The target was the Immunity protein 63 domain-containing protein from the Rhizobium/Agrobacterium group.

Target sequence: MDAIDTLHDYILALWAGAADTPFPPIPRSARGDGTVYVEWRRGSYWLICEERGEEYWRREATDMDDAAFQLMSIVAGEVVRDRELAVREKADRRSTGSDDYSRWNWMYQEIELMSAIKESYGARTRANYAQVLTRSPLSKDEIDAARYPIPSTLI

Starting minibinder sequence: RRMTRREALRELRRLQRRFSRVNAFGGLDPDSPAARDFERRLRRLERYVPDARYQLDEIRSLR

Predicted starting complex, target first:
């Protein structure tokens, strides 16, 4: 079993205890659409983002747990954003420009999902979103539309 | 040029997924051609799906 299969098994064991949806296979080569793929090189996991032949970034994970966090963070973020858009599509409101949208609704869900996987993952995710919200604070409309408690430190 | 609401929501989902991959770990240079392309596409979608405004705000906050 190679290093990427080992990483995938590690992720599956953690993810299955917390999430309803299966975790996807780890790509081993560029798909050309920005899908992150993984290479094992010189004893390290490398995460690489490439679109249409252009590499946007590559990152050496500090260890297998860090690689797992980064991959799960990407997938978790996609899951919770899809959930929020689906909720908005089913709502009785006509306009998607209504003031019922809040980034906090999917940020909260991602923090909860990552916490359910591993406490340290939840803490990292919360810290990352705190930094995002420092640079781009929740608007009054987003605060009013939040369906989950917003910590006072983020307002 | 005409876009249905359903087509716009699908495109917004695609852009959000691309953005989360491209900006993972804070990697998106806000002055890059990629960041400008995101802004241009999101501005077009904002007319059909105002939710794009919040994604635009996130990109602008990188500056």
């Amino acid at each position: 079993m190679d290093a990427i299969d080992t990483l995938h098994d590690y992720i599956l064991a953690l993810w299955a205890g917390a999430a309803d949806t299966p975790f996807p296979p780890i790509p081993r080569s560029a798909r050309g659409d920005g899908t992150v793929y993984v290479e094992w090189r010189r004893g390290s996991y490398w995460l690489i983002c490439e679109e249409r032949g252009e590499e946007y970034w590559r990152r050496e994970a500090t260890d297998m747990d860090d690689a797992a966090f980064q991959l799960m963070s990407i997938v978790a973020g996609e899951v919770v954003r899809d959930r929020e858009l689906a909720v908005r599509e089913k709502a009785d409101r006509r306009s998607t420009g209504s003031d019922d949208y809040s980034r906090w609704n999917w940020m909260y869900q991602e923090i909860e999902l990552m916490s359910a996987i591993k406490e340290s993952y939840g803490a990292r995710t919360r810290a990352n979103y705190a930094q995002v919200l420092t640079r781009s604070p929740l608007s009054k409309d987003e605060i009013d539309a939040a369906r989950y408690p917003i910590p006072s430190t983020l307002i | 040029r005409r876009m249905t609401r359903r087509e716009a929501l699908r495109e917004l989902r695609r852009l959000q997924r691309r953005f989360s991959r491209v900006n993972a770990f804070g990697g998106l240079d806000p002055d890059s051609p990629a960041a400008r392309d995101f802004e241009r596409r999101l501005r077009r979608l904002e007319r059909y799906v105002p939710d794009a405004r919040y994604q635009l705000d996130e990109i602008r906050s990188l500056r």

All structures were computed rather than measured, so every effect on binding is a prediction.

The first variant had leucine in place of Val22, a residue in binder helix 1 that lay against target Tyr56 and made a backbone hydrogen bond to Trp57. Predicted affinity rose sharply over the starting design, and the variant became the reference. Leucine kept both contacts and reached target Glu51, while binder Leu28 met target Tyr56 and binder Arg21 paired with target Asp33. The larger side chain probably filled the site better.

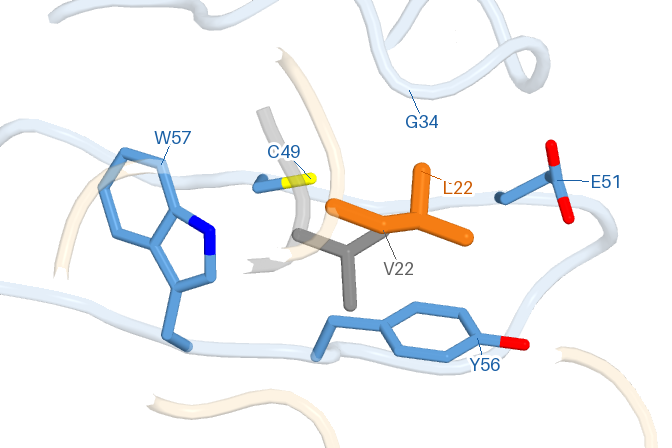
Leucine (orange) in place of Val22 (gray), with target residues including Glu51, Tyr56 and Trp57 in blue. The close-ups each come from a single predicted structure, whose polar contacts are dashed; the text counts only contacts that most of the models share.

Isoleucine was tried in place of Leu22, which touched target Glu51, Tyr56 and Trp57. The prediction was for weaker binding than the reference. Isoleucine lost Glu51, and the contacts gained by binder Arg21 and Leu28 disappeared. Like valine, isoleucine branches next to the backbone, suggesting that leucine's shape mattered more than its size.

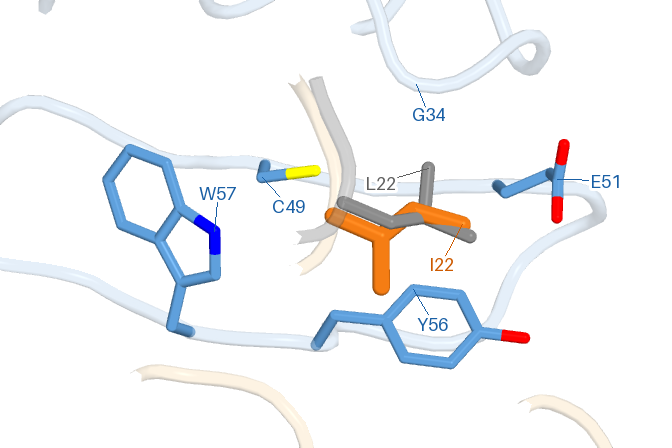
Isoleucine in place of Leu22, with target Glu51, Tyr56 and Trp57.

Valine was assessed in place of Ala34, a helix 2 residue resting on target Tyr56. The modelled binder performed like the reference. Valine touched the same ring, so its extra bulk apparently added little.

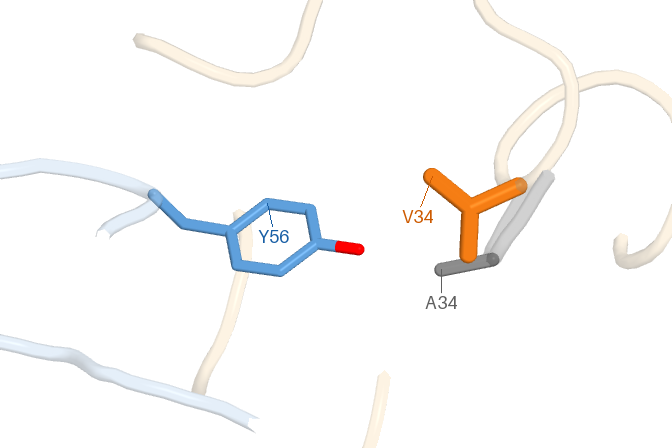
Valine in place of Ala34, with target Tyr56.

Leucine was put in place of Phe25, a loop residue touching target Trp57, Arg59 and Gln70. In predicted binding, the reference held a large advantage. Leucine kept those neighbours and added a backbone hydrogen bond to Arg59, but binder Asp51 lost target Arg88 and Tyr101. A broad aromatic ring may fit the flat tryptophan and arginine groups better.

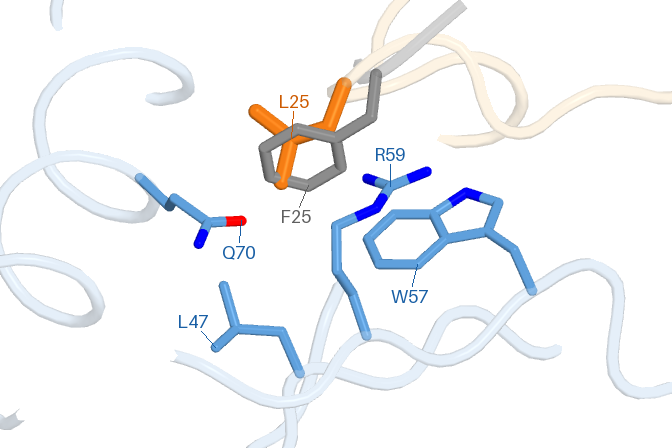
Leucine in place of Phe25, with target Trp57, Arg59 and Gln70.

Another variant had serine in place of Asp51, a helix 3 residue that formed a salt bridge with target Arg88, touched Tyr101 and lay near Asp99. Predicted affinity stayed about the same, and the edit was not kept. Serine simply rested against Arg88; relief of repulsion from Asp99 may have offset the lost bridge.

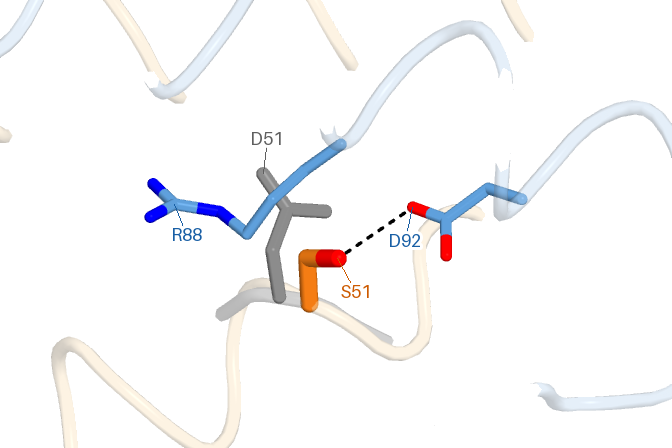
Serine in place of Asp51, with target Arg88 and Asp92 and the old binder overlaid on the new pose.

Arginine was tried in place of Pro50, in helix 3, which had no stable target contact in the reference. The prediction was for essentially no difference. Arginine touched target Asp99 and made a backbone hydrogen bond to it, showing that an added contact need not improve a design.

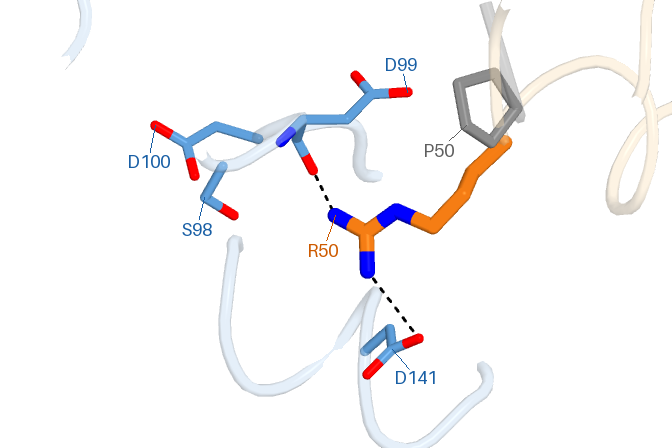
Arginine in place of Pro50, with target Ser98, Asp99, Asp100 and Asp141.

Glutamate was assessed in place of Asp37, a helix 2 residue with no lasting target contact. The modelled binder outperformed the reference and replaced it. Glutamate made no lasting contact either, so the contacts did not explain the gain. Its longer side chain might have favoured attraction to nearby target Arg52.

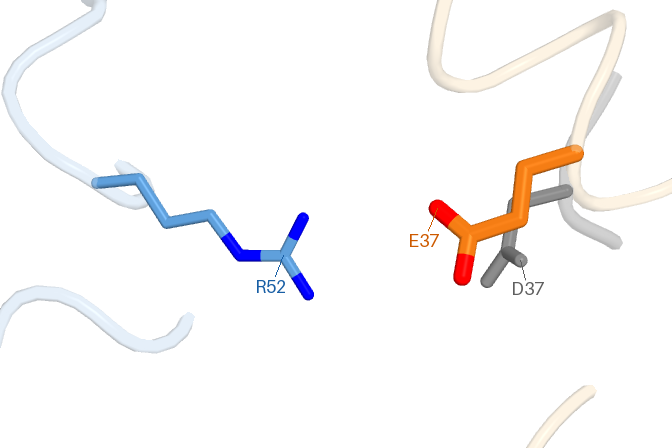
Glutamate in place of Asp37, with target Arg52.

Alanine was put in place of Arg5, in helix 1, which hydrogen-bonded to the backbone of target Arg88 despite their like charges. Predicted binding strongly favoured the reference. Alanine did not engage the target, binder Arg10 lost its salt bridge to target Glu89, and binder Tyr54 left target Ser139. The arginine probably anchored this end of the helix.

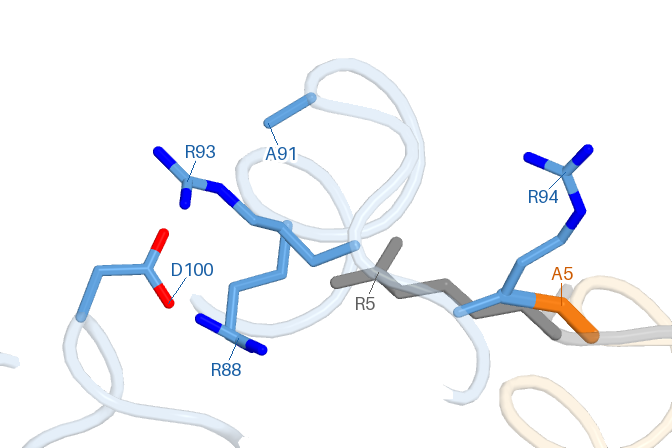
Alanine in place of Arg5, with target Arg88, Ala91 and Arg93.

The next variant had asparagine in place of Arg21, in helix 1. This arginine formed salt bridges with target Asp33 and Glu78, lay against Gly34 and Thr35, and made backbone hydrogen bonds with Asp33 and Trp57. Predicted affinity fell steeply. Only the Trp57 bond survived, and the binder shifted. Short, neutral asparagine presumably could not span the acidic site.

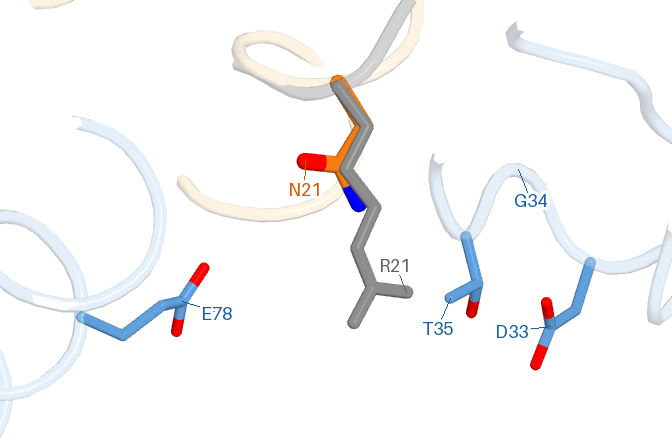
Asparagine in place of Arg21, with target Asp33, Gly34, Thr35 and Glu78.

Serine in place of Asp51 was tried again, now alongside binder Glu37; the aspartate still paired with target Arg88 and touched Tyr101. This time the prediction was for weaker binding. Serine touched Arg88 and hydrogen-bonded to target Asp99, while binder Tyr54 lost target Ser139 and Glu142. The cost of this edit apparently depended on the surrounding design.

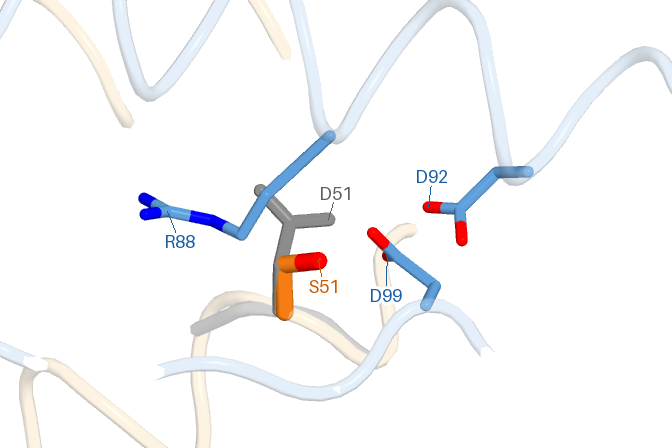
Serine in place of Asp51, with target Arg88, Asp92 and Asp99 and the old binder overlaid on the new pose.

Tyrosine was assessed in place of Arg17, which formed a salt bridge from helix 1 to target Asp82. The modelled binder fell far short of the reference. Tyrosine touched target Glu78 and hydrogen-bonded to Asp82, but the binder moved and lost salt bridges to target Asp33 and Arg88. This acidic patch seemed to need a positive charge.

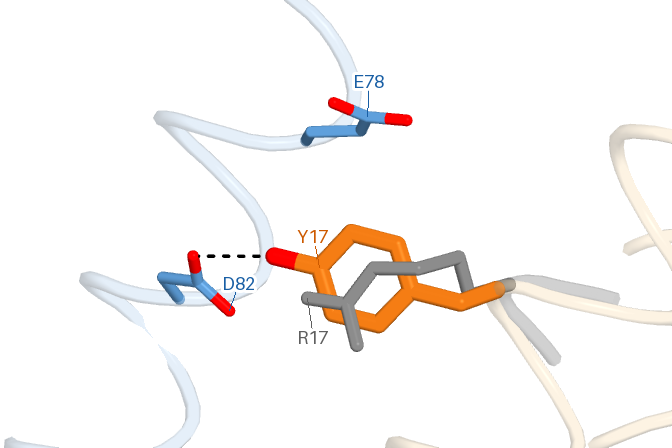
Tyrosine in place of Arg17, with target Glu78 and Asp82.

Serine was put in place of Tyr48, a helix 2 residue lying away from the target. In predicted binding, variant and reference roughly tied. Serine also made no contact, consistent with a position outside the interface.

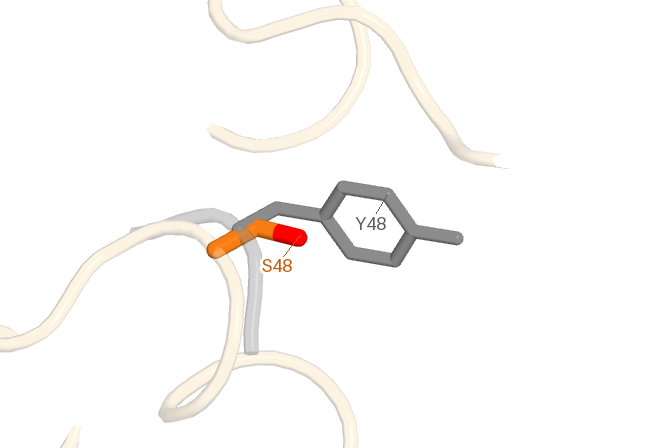
Serine in place of Tyr48, with no target residue near enough to draw.

A further variant had alanine in place of Glu37, which lacked a stable target partner. Predicted affinity went down. Alanine had no partner either, though binder Ala34 parted from target Tyr56. Since both alanine and aspartate trailed glutamate, charge and length may have mattered together, although no direct contact showed this.

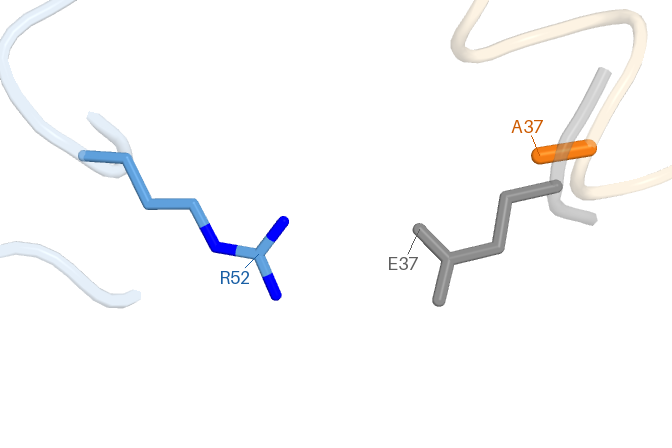
Alanine in place of Glu37, with target Arg52.

Lysine was tried in place of Arg18, a helix 1 residue that lay against target Glu51 in a salt bridge, near Arg52. The prediction was for poorer binding. Lysine kept the bridge but not the packing, and binder Arg21 lost target Asp33. Charge alone appeared insufficient without arginine's broad guanidinium group.

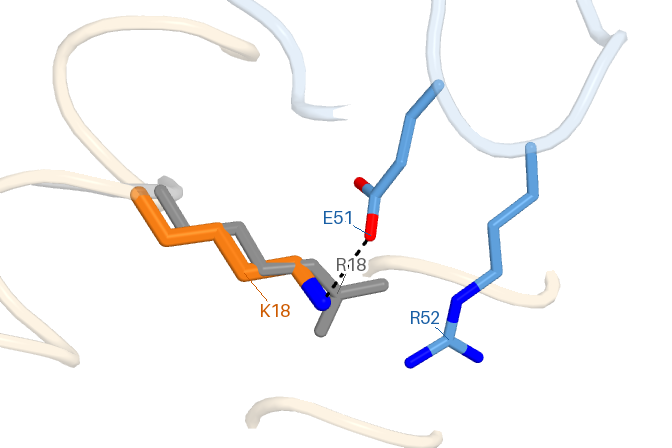
Lysine in place of Arg18, with target Glu51 and Arg52.

Lysine was assessed in place of Arg13, in helix 1, which touched target Arg81 and Leu85 and paired with Asp82. The modelled binder underperformed the reference. Lysine retained Asp82 and Leu85 but lost Arg81, suggesting that arginine contributed shape as well as charge.

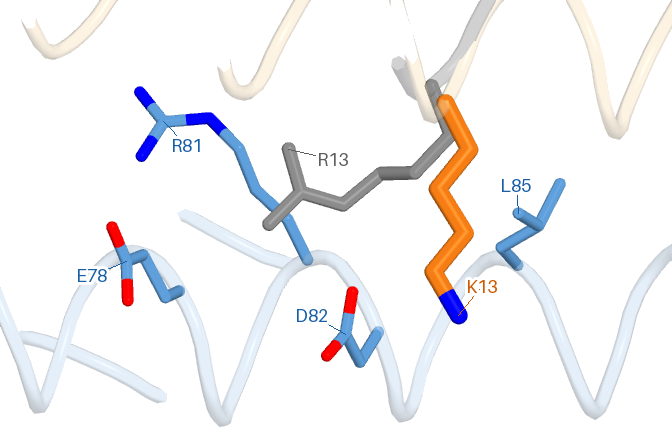
Lysine in place of Arg13, with target Arg81, Asp82 and Leu85.

Arginine was put in place of Ala24, a loop residue touching only target Trp57. The advantage in predicted binding went to the variant, which became the reference. Arginine kept Trp57, reached target Ile74 and hydrogen-bonded to Gln70 and Ser73. Its long stem probably covered the nonpolar surface while its tip met the polar rim.

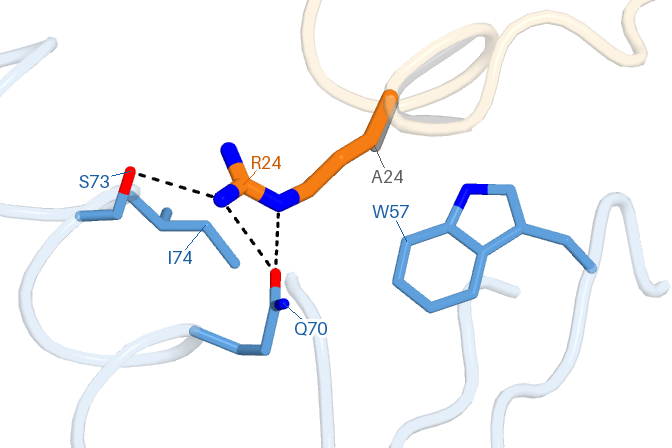
Arginine in place of Ala24, with target Trp57, Gln70, Ser73 and Ile74.

The next variant had tyrosine in place of Arg13, which now formed salt bridges with target Glu78 and Asp82 and lay against Arg81 and Leu85. Predicted affinity dropped. Tyrosine touched target Arg81, Glu84, Leu85 and Arg88, but the bridges were gone and the pose changed. Broader packing apparently could not replace them.

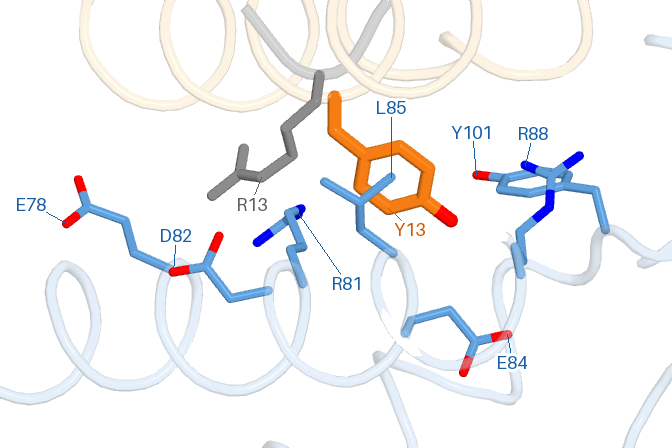
Tyrosine in place of Arg13, with target Glu78, Arg81, Asp82, Glu84, Leu85 and Arg88.

Glutamate was tried in place of Asp51, which paired with target Arg88, touched Tyr101 and sat near Asp99. No real difference was predicted, and aspartate stayed. Glutamate preserved the salt bridge and the Tyr101 contact, so either acid seemed to serve.

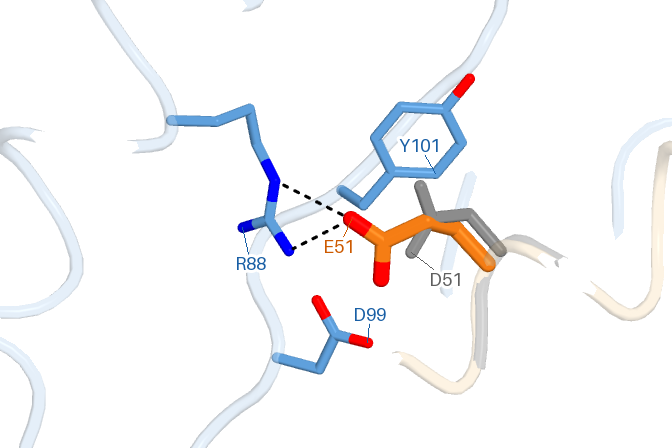
Glutamate in place of Asp51, with target Arg88, Asp99 and Tyr101.

Serine was assessed in place of Arg24, which touched target Trp57 and Ile74 and hydrogen-bonded to Gln70 and Ser73. The modelled binder trailed the reference. Serine touched only Trp57 and, like alanine, was probably too short to reach the polar partners.

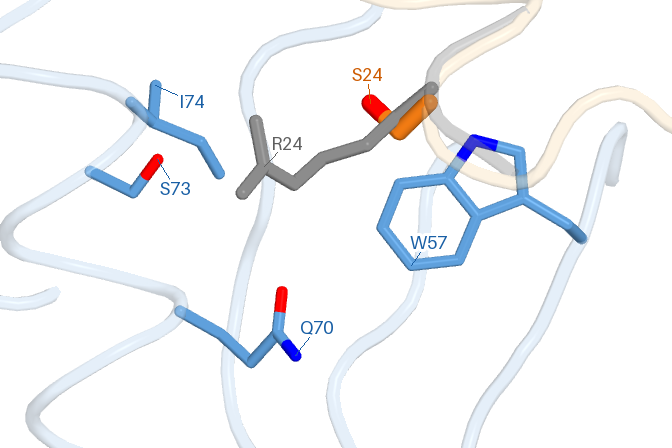
Serine in place of Arg24, with target Trp57, Gln70, Ser73 and Ile74.

The best design carried leucine in place of Val22, glutamate in place of Asp37 and arginine in place of Ala24. It was predicted to bind far better than the starting design, with a confidently modelled interface.

Final sequence: RRMTRREALRELRRLQRRFSRLNRFGGLDPDSPAAREFERRLRRLERYVPDARYQLDEIRSLR

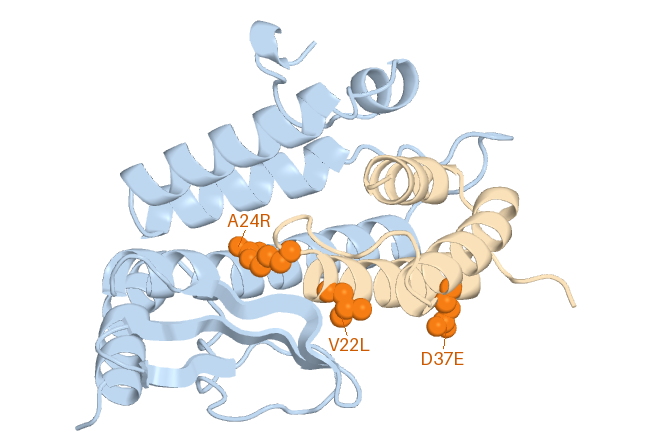
The final complex, with the target pale blue, the binder pale orange and side chains differing from the start as orange spheres.

Overall, the predictions favoured an arginine-rich binder helix 1 facing the target's acidic residues: Arg13 and Arg17 at target Glu78 and Asp82, Arg18 at target Glu51, Arg21 at target Asp33, and Arg5 at target Asp99 and the Arg88 backbone. Around target Tyr56 and Trp57, they favoured leucine at binder position 22, arginine at 24 and phenylalanine at 25. Glutamate was preferred at binder position 37 and either acid suited 51, while 34, 48 and 50 tolerated the edits tried. The predictions argued against replacing the interface arginines, even with lysine at 13 or 18, and against branching next to the backbone at 22, short side chains at 24 and loss of the ring at 25.